An arginine in a loop just beyond a short helix marks the site addressed here on YajC, a Sec translocon accessory complex subunit from Flavobacteriales. The binder is an antibody Fv. All structures and outcomes are computed predictions, untested by experiment.

Target sequence: MIRPQAKKQKKEKKFQNELNKGTKVVTHSGMHGKISEVNDTTCVIDTGSGKVVFEKNAISAELSLARTPVVDKKQ

Starting Fv: VH: QVQLVQSGAEVKKPGASVKVSCKASGYTSDFTLVNWVRQAPGQGLEWMGDINHFFGKTQYDKKFQGRVTMTRDTSISTAYMELSRLRSDDTAVYYCAREILLPTDDNNWTVWGQGTTVTVSS VL: DIQMTQSPSFLSASVGDRVTITCRASQGISKYLAWYQQKPEKAPKRLIYAASTLDSGVPSRFSGSGSGTEFTLTISSLQPEDFATYYCQQYNRLPLTFGQGTKLEIK

A model of the two together, with the target as the first chain:
Amino acid sequence: MIRPQAKKQKKEKKFQNELNKGTKVVTHSGMHGKISEVNDTTCVIDTGSGKVVFEKNAISAELSLARTPVVDKKQ
Amino acid sequence: QVQLVQSGAEVKKPGASVKVSCKASGYTSDFTLVNWVRQAPGQGLEWMGDINHFFGKTQYDKKFQGRVTMTRDTSISTAYMELSRLRSDDTAVYYCAREILLPTDDNNWTVWGQGTTVTVSS
Amino acid sequence: DIQMTQSPSFLSASVGDRVTITCRASQGISKYLAWYQQKPEKAPKRLIYAASTLDSGVPSRFSGSGSGTEFTLTISSLQPEDFATYYCQQYNRLPLTFGQGTKLEIK
């Protein structure tokens, strides 16, 4: 019961810990941006309309690692 | 700097299976997508499917669904493609192609393996 | 499935020529088109993605344009190493599909 959630948390942690400046990412809400700063638990994302501070866990590993057209279907 | 080395050529009889490996060397990332593309003699390129190297999720062309299995081992940076119930028209060069899924302006690449010739003959 | 049709299938040209290869999609694919170069007995190499963005290390004589259903690859001044087969590929939706190829030969 707990082990599947622990495995998912490890993958999310690995993804979050490997985020770097300049990386293009997608948030769980579908917002696209480029990381401009990486801090301990937050990062700053450049949205093209401004820089916004996000929790690292607001960045979706699944959306960020998906093939681009599938993520962009809504324009 | 990233290179993909595929397993060697295979000669198979109809009905057999083949498993092709694709190992990444040099600096690489787990945040990649591995495509499998084949090319029959004198023919164009045909996409077979892909595997997300980090999550292990697969997507197959309907043409190969039920006969193809794509897997990976992140600990040795290797992807695998297995094609079962081989027919003579499966004779082709099989390529792996790895692309980065977290690009930056300076780091957006795709690299191809050298290809693996699979010959299916009676 | 989205069919990709290239024109011409064969092109004969001389070093220094400007060449243009076209690719048509059977349905709109926005900008999600790549161009590949393949030399005999070698793996394909991606030159361009997103219709017009050059991959790193690709010479600036290569350029791409188009969106929707019509796309072009242009080589502004052909070099000896450019004689190869060129493929377009859509990645707007699965399955990914390639054009039939354009073989560019020396005149």

Numbering runs sequentially along each chain. Antibody residues are labelled heavy or light, and unlabelled residues belong to the target. Each variant is compared with its parent, the best design up to that point.

Initially the arginine, R67, meets heavy N35, heavy D50 and heavy E99. Aromatic and leucine side chains from the heavy-chain loops gather around F15 and L65, while heavy D30 pairs with K14 and heavy D105 with K24 and K34.

Variant 1, heavy D30E/N35E/P103V, alters residues that form a salt bridge with K14, a hydrogen bond to R67 and a backbone hydrogen bond with K24, respectively. The predicted verdict is improved binding, and the variant becomes the parent. The K14 and K24 interactions persist, heavy E30 also lies against K14, and heavy E35 forms a salt bridge with R67. This added charge pairing plausibly helps, although its effect is not isolated.

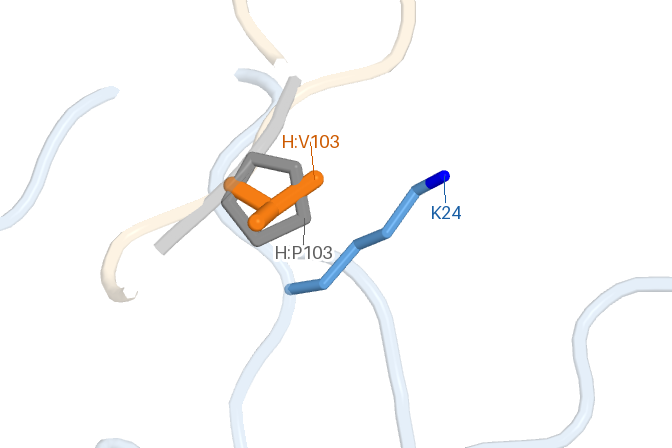
Heavy P103V beside target K24, with the old side chain in gray, the new one in orange and the target in blue. Only one of the repeated predictions is pictured each time, with dashes for its possible hydrogen bonds; some don't hold up in repeat predictions, and the text doesn't count them.

Variant 2 combines heavy F54K/V103A with light K31R. In the parent, heavy F54 rests on K11, K14 and L65, heavy V103 bonds to the K24 backbone, and light K31 grazes D72. Predicted affinity stands far below the parent's. No reliable pose emerges, but replacing an aromatic ring with a positive charge beside target lysines is a likely liability.

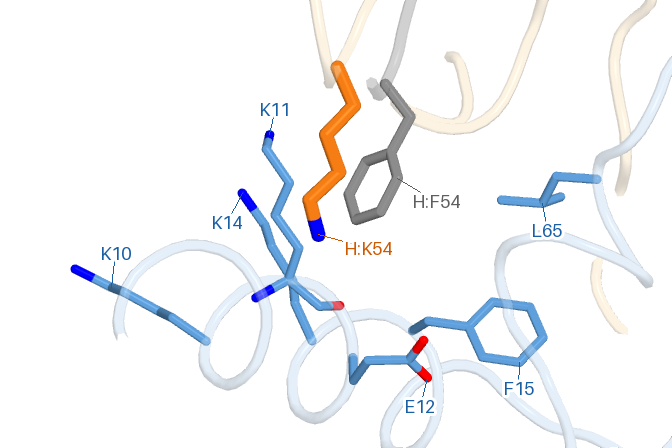
Heavy F54K, overlaid on the parent's pose, with target K10, K11, E12, K14, F15 and L65.

Variant 3, heavy E30D/V34T/H53T, shortens the acid paired with K14 and changes two residues without stable target contacts. Versus the parent, it is predicted to bind about equally well and is not retained. Heavy D30 keeps the salt bridge, suggesting that either acid can reach K14.

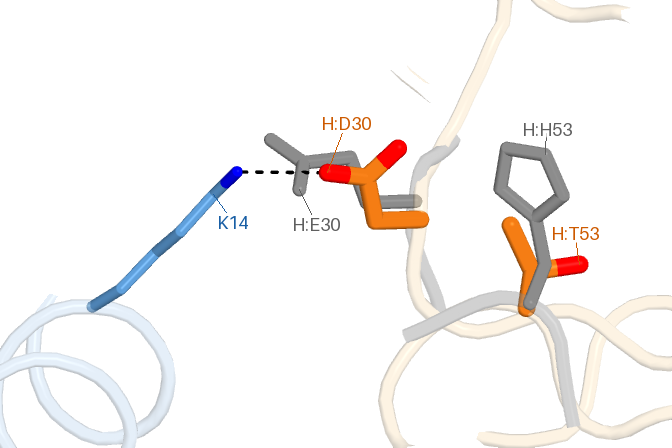
Heavy E30D/H53T with target K14.

Variant 4 carries heavy F31E/T104V and light N92R. Heavy F31 lies against F15, E18 and L65, heavy T104 against G22, and light N92 has no lasting contact. In the model, this combination worsens binding greatly. The complex cannot be placed with confidence, and one possible cause is a carboxylate introduced against a hydrophobic patch and next to acidic E18.

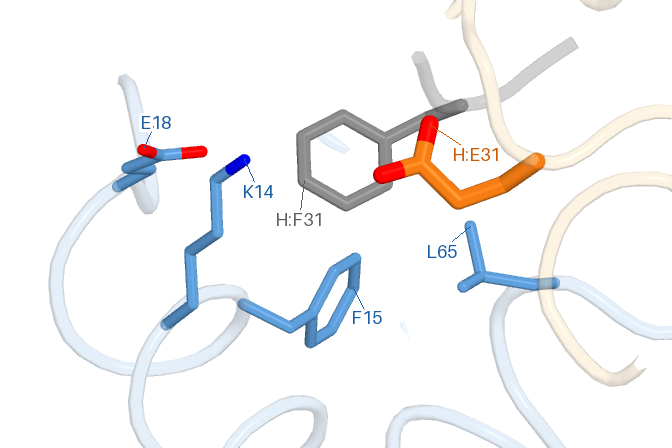
Heavy F31E with target K14, F15, E18 and L65.

Variant 5, heavy E99L/T110M with light L94G, removes the salt bridge between heavy E99 and R67; the other two positions make no stable contact. The variant is expected to bind more avidly than the parent and replaces it. Heavy L99 now packs against R67, and heavy V103 gains packing with K24. With heavy E35 already supplying a countercharge, a nonpolar neighbor may suit the arginine better than another acid, though the other mutations could act indirectly.

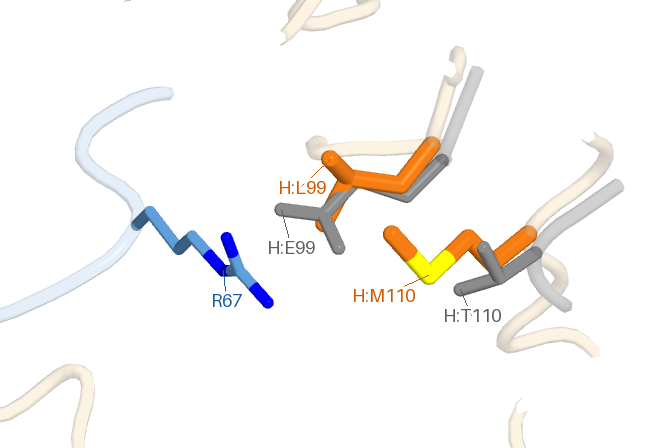
Heavy E99L/T110M with target R67.

Variant 6 introduces heavy F31W/L99Y and light N92Q. Here heavy F31 covers K14, F15, E18 and L65, heavy L99 contacts R67, and light N92 brushes T68 and P69. Placed in the parent, these mutations cause a large unfavorable shift in predicted binding. Heavy W31 keeps its packing and adds a hydrogen bond to E18, but heavy Y99 scarcely reaches R67, and heavy N52 and heavy F54 lose their hold on L65. The larger rings may unsettle the surrounding fit.

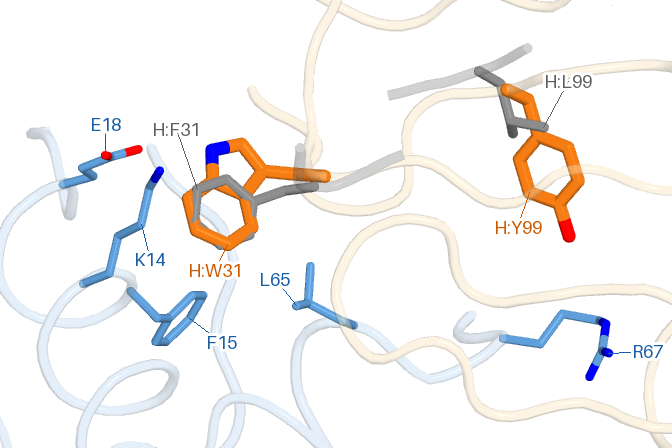
Heavy F31W/L99Y with target K14, F15, E18, L65 and R67.

Variant 7, heavy F31W/V103L with light L96D, changes the same phenylalanine, the valine against K24 and a leucine at the edge of R67. The computed verdict is essentially unchanged binding, so the parent stays. Light D96 forms a salt bridge with R67, perhaps offset by lost packing at K14, K24 and R67. Since tryptophan is tolerated here, heavy L99Y becomes the likelier cause of the loss in variant 6.

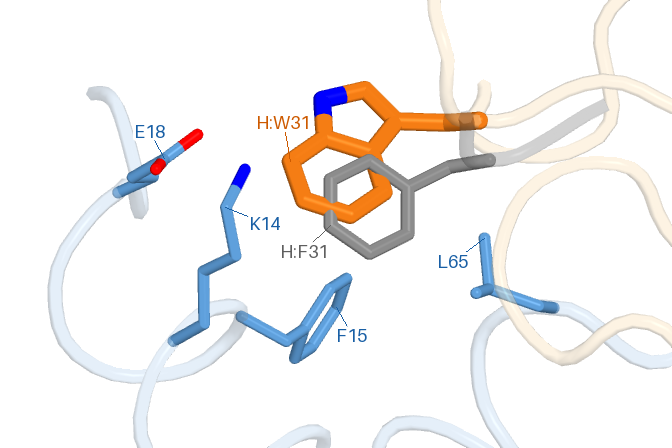
Heavy F31W with target K14, F15, E18 and L65.

Variant 8, heavy F55D/L101Y/L102W, replaces side chains that converge on L65. Heavy F55 also touches K11, A61 and E62, heavy L101 touches R67, and heavy L102 touches F15 and T23. Modelled affinity falls far below the parent's, with no dependable pose. An acid beside E62 and bulky rings in place of the leucines could each disrupt this hydrophobic cluster.

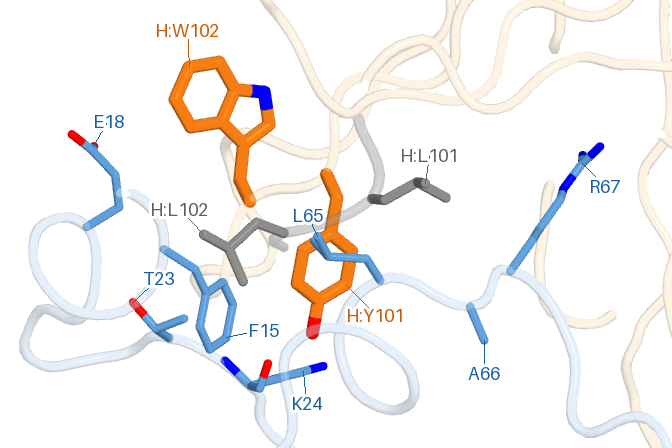
Heavy L101Y/L102W, overlaid on the parent's pose, with target F15, E18, T23, K24, L65, A66 and R67.

Variant 9, heavy E30Q/K57R with light L96Q, alters the salt-bridge partners of K14 and E62 and the leucine grazing R67. Against the parent, it is predicted to bind about as well and is set aside. Heavy Q30 largely releases K14, heavy R57 still pairs with E62, and light Q96 hydrogen-bonds to R67. The K14 salt bridge thus appears dispensable, or at least open to compensation.

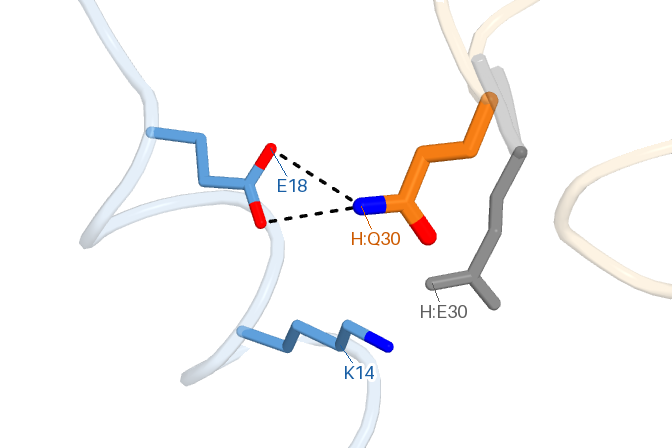
Heavy E30Q with target K14 and E18.

Variant 10, heavy E35K/F55R/L99V, changes the acid and the leucine at R67, together with the ring lying on K11, A61, E62 and L65. This set is predicted to worsen binding severely. No trustworthy pose is obtained, but a lysine facing R67 and an arginine near K11 would both be expected to meet repulsion.

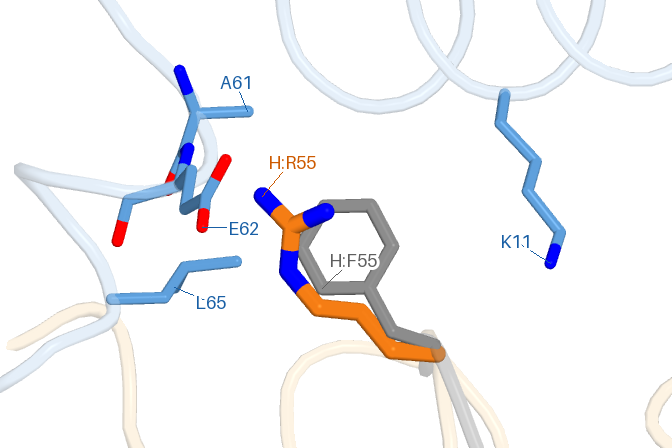
Heavy F55R with target K11, A61, E62 and L65.

Variant 11, heavy E30D/E35N/V103P, restores the starting residues opposite K14, R67 and K24. It is expected to bind far less avidly than the parent. Heavy D30 retains the salt bridge and heavy P103 the backbone hydrogen bond, but packing on K24 disappears and heavy N35 makes no stable contact. Because heavy E99 is already gone, removing heavy E35 probably leaves R67 short of countercharge.

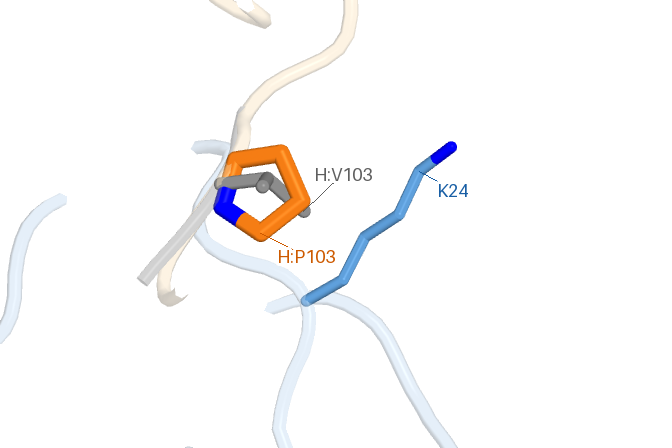
Heavy V103P with target K24.

Variant 12, heavy E35N/L99E with light K31S, replaces the acid and the leucine contacting R67, plus a lysine with no steady partner. In the parent background, these mutations leave predicted binding about where it was, and they are not kept. Heavy E99 takes over the salt bridge, and heavy N35 hydrogen-bonds to R67. Compared with variant 11, this suggests that the glutamate can come from either position.

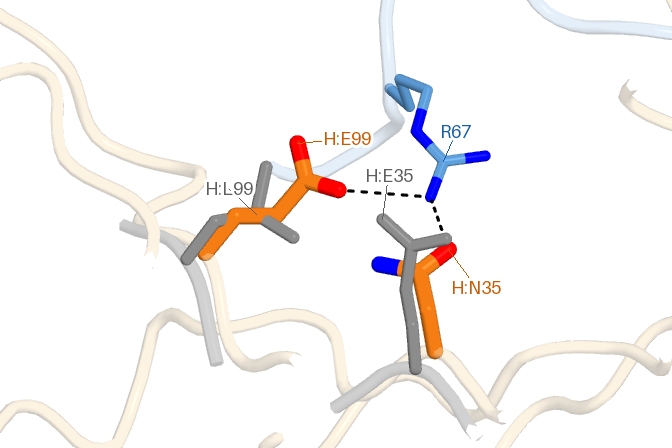
Heavy E35N/L99E with target R67.

Variant 13, heavy L33D/E35Y/T104N, mutates a leucine against R67, the glutamate paired with it and the threonine on G22. The predicted verdict is sharply reduced binding, and the pose is uncertain. Tyrosine may crowd the space around R67 while removing a charge that the new aspartate cannot replace.

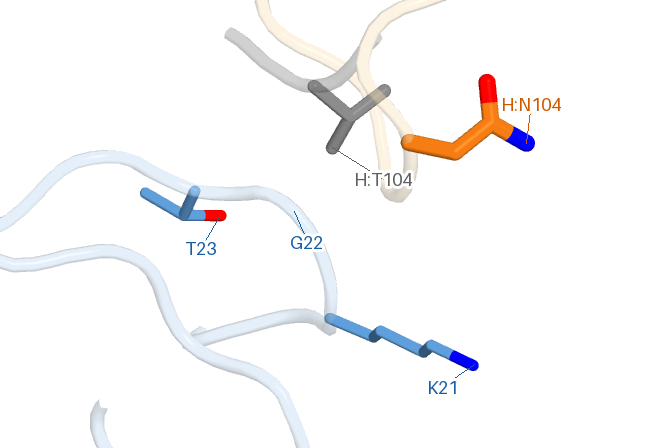
Heavy T104N with target K21, G22 and T23.

Variant 14 pairs heavy H53T, at a position without stable contact, with light N92Y, where asparagine only skims T68 and P69. Predicted affinity stands above the parent's, and both mutations are carried forward. Light Y92 packs against P69, while heavy T53 remains unengaged. Aromatic rings stack well on proline, and heavy H53T was part of the neutral variant 3, so the tyrosine is the likelier contributor, though it is not tested alone.

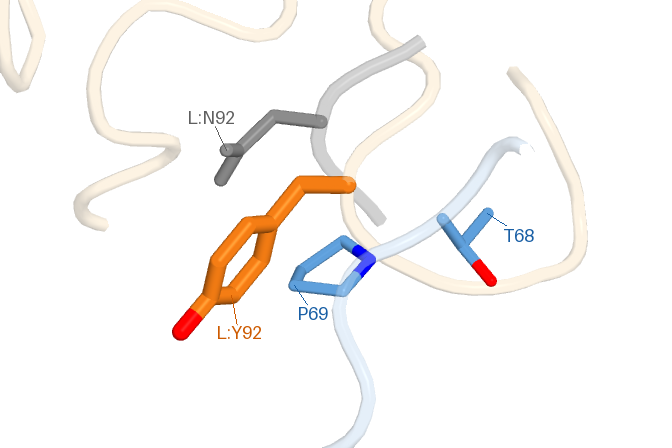
Light N92Y with target T68 and P69.

Variant 15, heavy F31L/L33F, exchanges the ring on F15, E18 and L65 for leucine, and the leucine on R67 for a ring. Versus the parent, it is predicted to bind worse. Heavy L31 keeps E18 and L65 but no longer reaches F15, whereas heavy F33 still contacts R67. Poorer coverage of F15 is a plausible explanation.

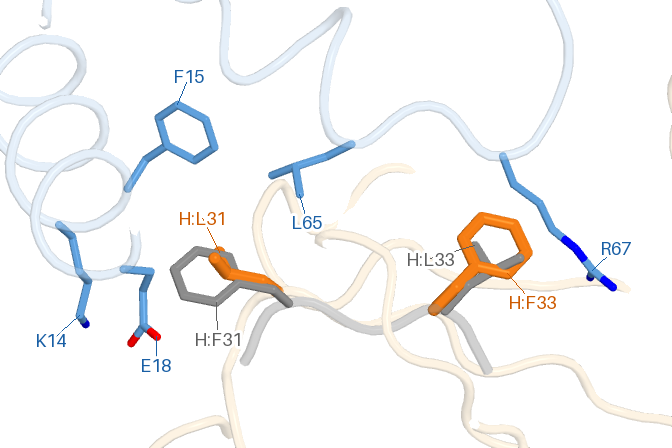
Heavy F31L/L33F with target K14, F15, E18, L65 and R67.

Variant 16, heavy L33E/T104H, changes residues resting on R67 and G22. In the model it has little effect on binding, and the parent is kept. Heavy E33 adds a salt bridge to R67, and heavy H104 hydrogen-bonds to T23 and the K21 backbone. Meanwhile heavy D105 loses its pairing with K24 and K34, and heavy D106 picks up K34, so gains and losses may cancel.

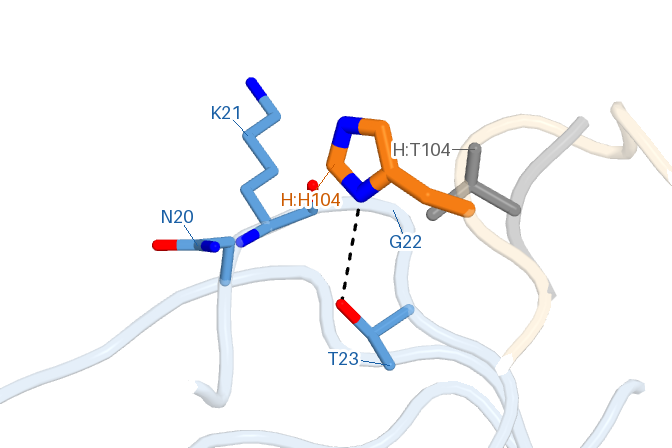
Heavy T104H with target N20, K21, G22 and T23.

Variant 17 combines heavy E30Y/L101V with light Y32W. Heavy E30 pairs with K14, heavy L101 spans L65 and R67, and light Y32 lies on P69. The variant is expected to bind much less avidly than the parent. Without a reliable pose, contacts cannot explain the loss, although valine may be too short to span L65 and R67.

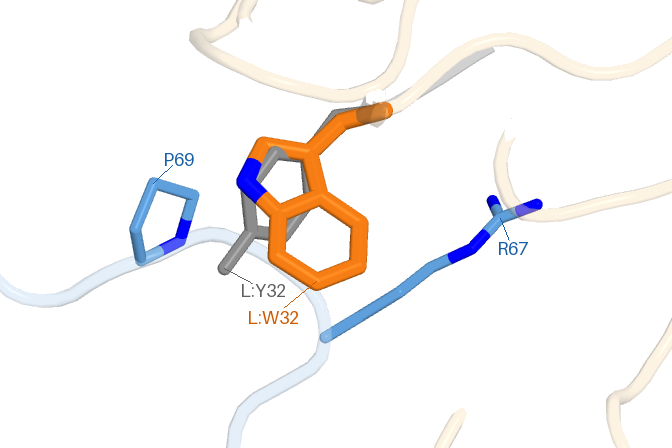
Light Y32W, overlaid on the parent's pose, with target R67 and P69.

Variant 18, heavy E30D/E35N with light Y92N, changes the acids paired with K14 and R67 and a tyrosine on P69. Placed in the parent, these mutations shift predicted binding very unfavorably. Heavy D30 still pairs with K14, but heavy N35 and heavy L99 lose R67, and light N92 only brushes T68 and V71. As in variant 11, the lack of glutamate at both heavy positions 35 and 99 is a likely cause, here compounded by lost proline packing.

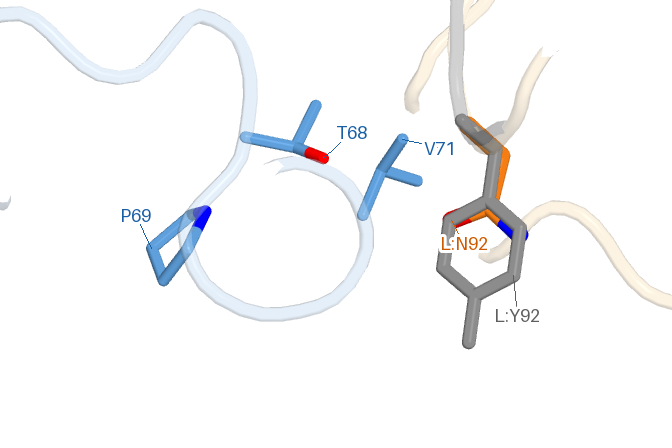
Light Y92N with target T68, P69 and V71.

The best design overall is variant 14, which carries heavy D30E/N35E/H53T/E99L/P103V/T110M and light N92Y/L94G. It is predicted to bind far better than the starting Fv, with moderate confidence in the modelled interface.

Final Fv: VH: QVQLVQSGAEVKKPGASVKVSCKASGYTSEFTLVEWVRQAPGQGLEWMGDINTFFGKTQYDKKFQGRVTMTRDTSISTAYMELSRLRSDDTAVYYCARLILLVTDDNNWMVWGQGTTVTVSS VL: DIQMTQSPSFLSASVGDRVTITCRASQGISKYLAWYQQKPEKAPKRLIYAASTLDSGVPSRFSGSGSGTEFTLTISSLQPEDFATYYCQQYYRGPLTFGQGTKLEIK

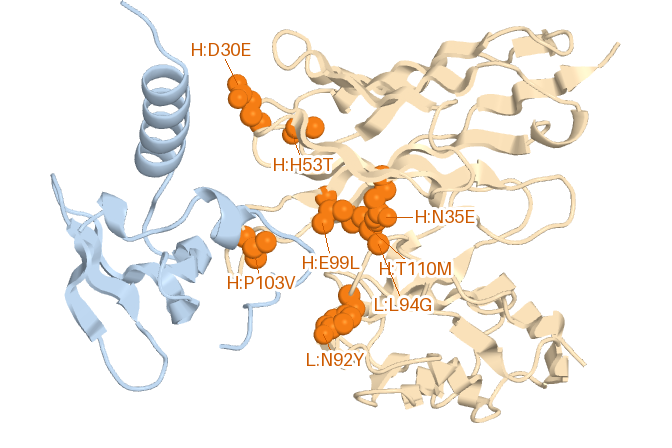
The final complex, with the target in pale blue, the binder in pale orange and side chains that differ from the start as orange spheres.

The predictions favor a binder that gives R67 both a countercharge and nonpolar packing. Heavy E35 supplies the charge, flanked by leucines at heavy positions 33, 99 and 101. A glutamate at heavy position 99 can substitute, while variants adding further acids nearby bring no net gain. Around F15 and L65, the favored surface is hydrophobic, built from heavy F31, heavy F54, heavy F55, heavy L101 and heavy L102, with an aromatic ring apparently preferred at heavy position 31.

At the rim, the predictions favor light Y32 and light Y92 against P69, a backbone hydrogen bond from heavy position 103 to K24, and complementary charges: heavy D105 for K24 and K34, a base at heavy position 57 for E62 and, less strictly, an acid at heavy position 30 for K14. They disfavor charges in the hydrophobic cluster, lysine or tyrosine at heavy position 35, tyrosine at heavy position 99, resizing of heavy L101 or heavy L102, and leaving both heavy positions 35 and 99 without an acid. Because every variant carries several mutations, these preferences for individual residues remain inferences.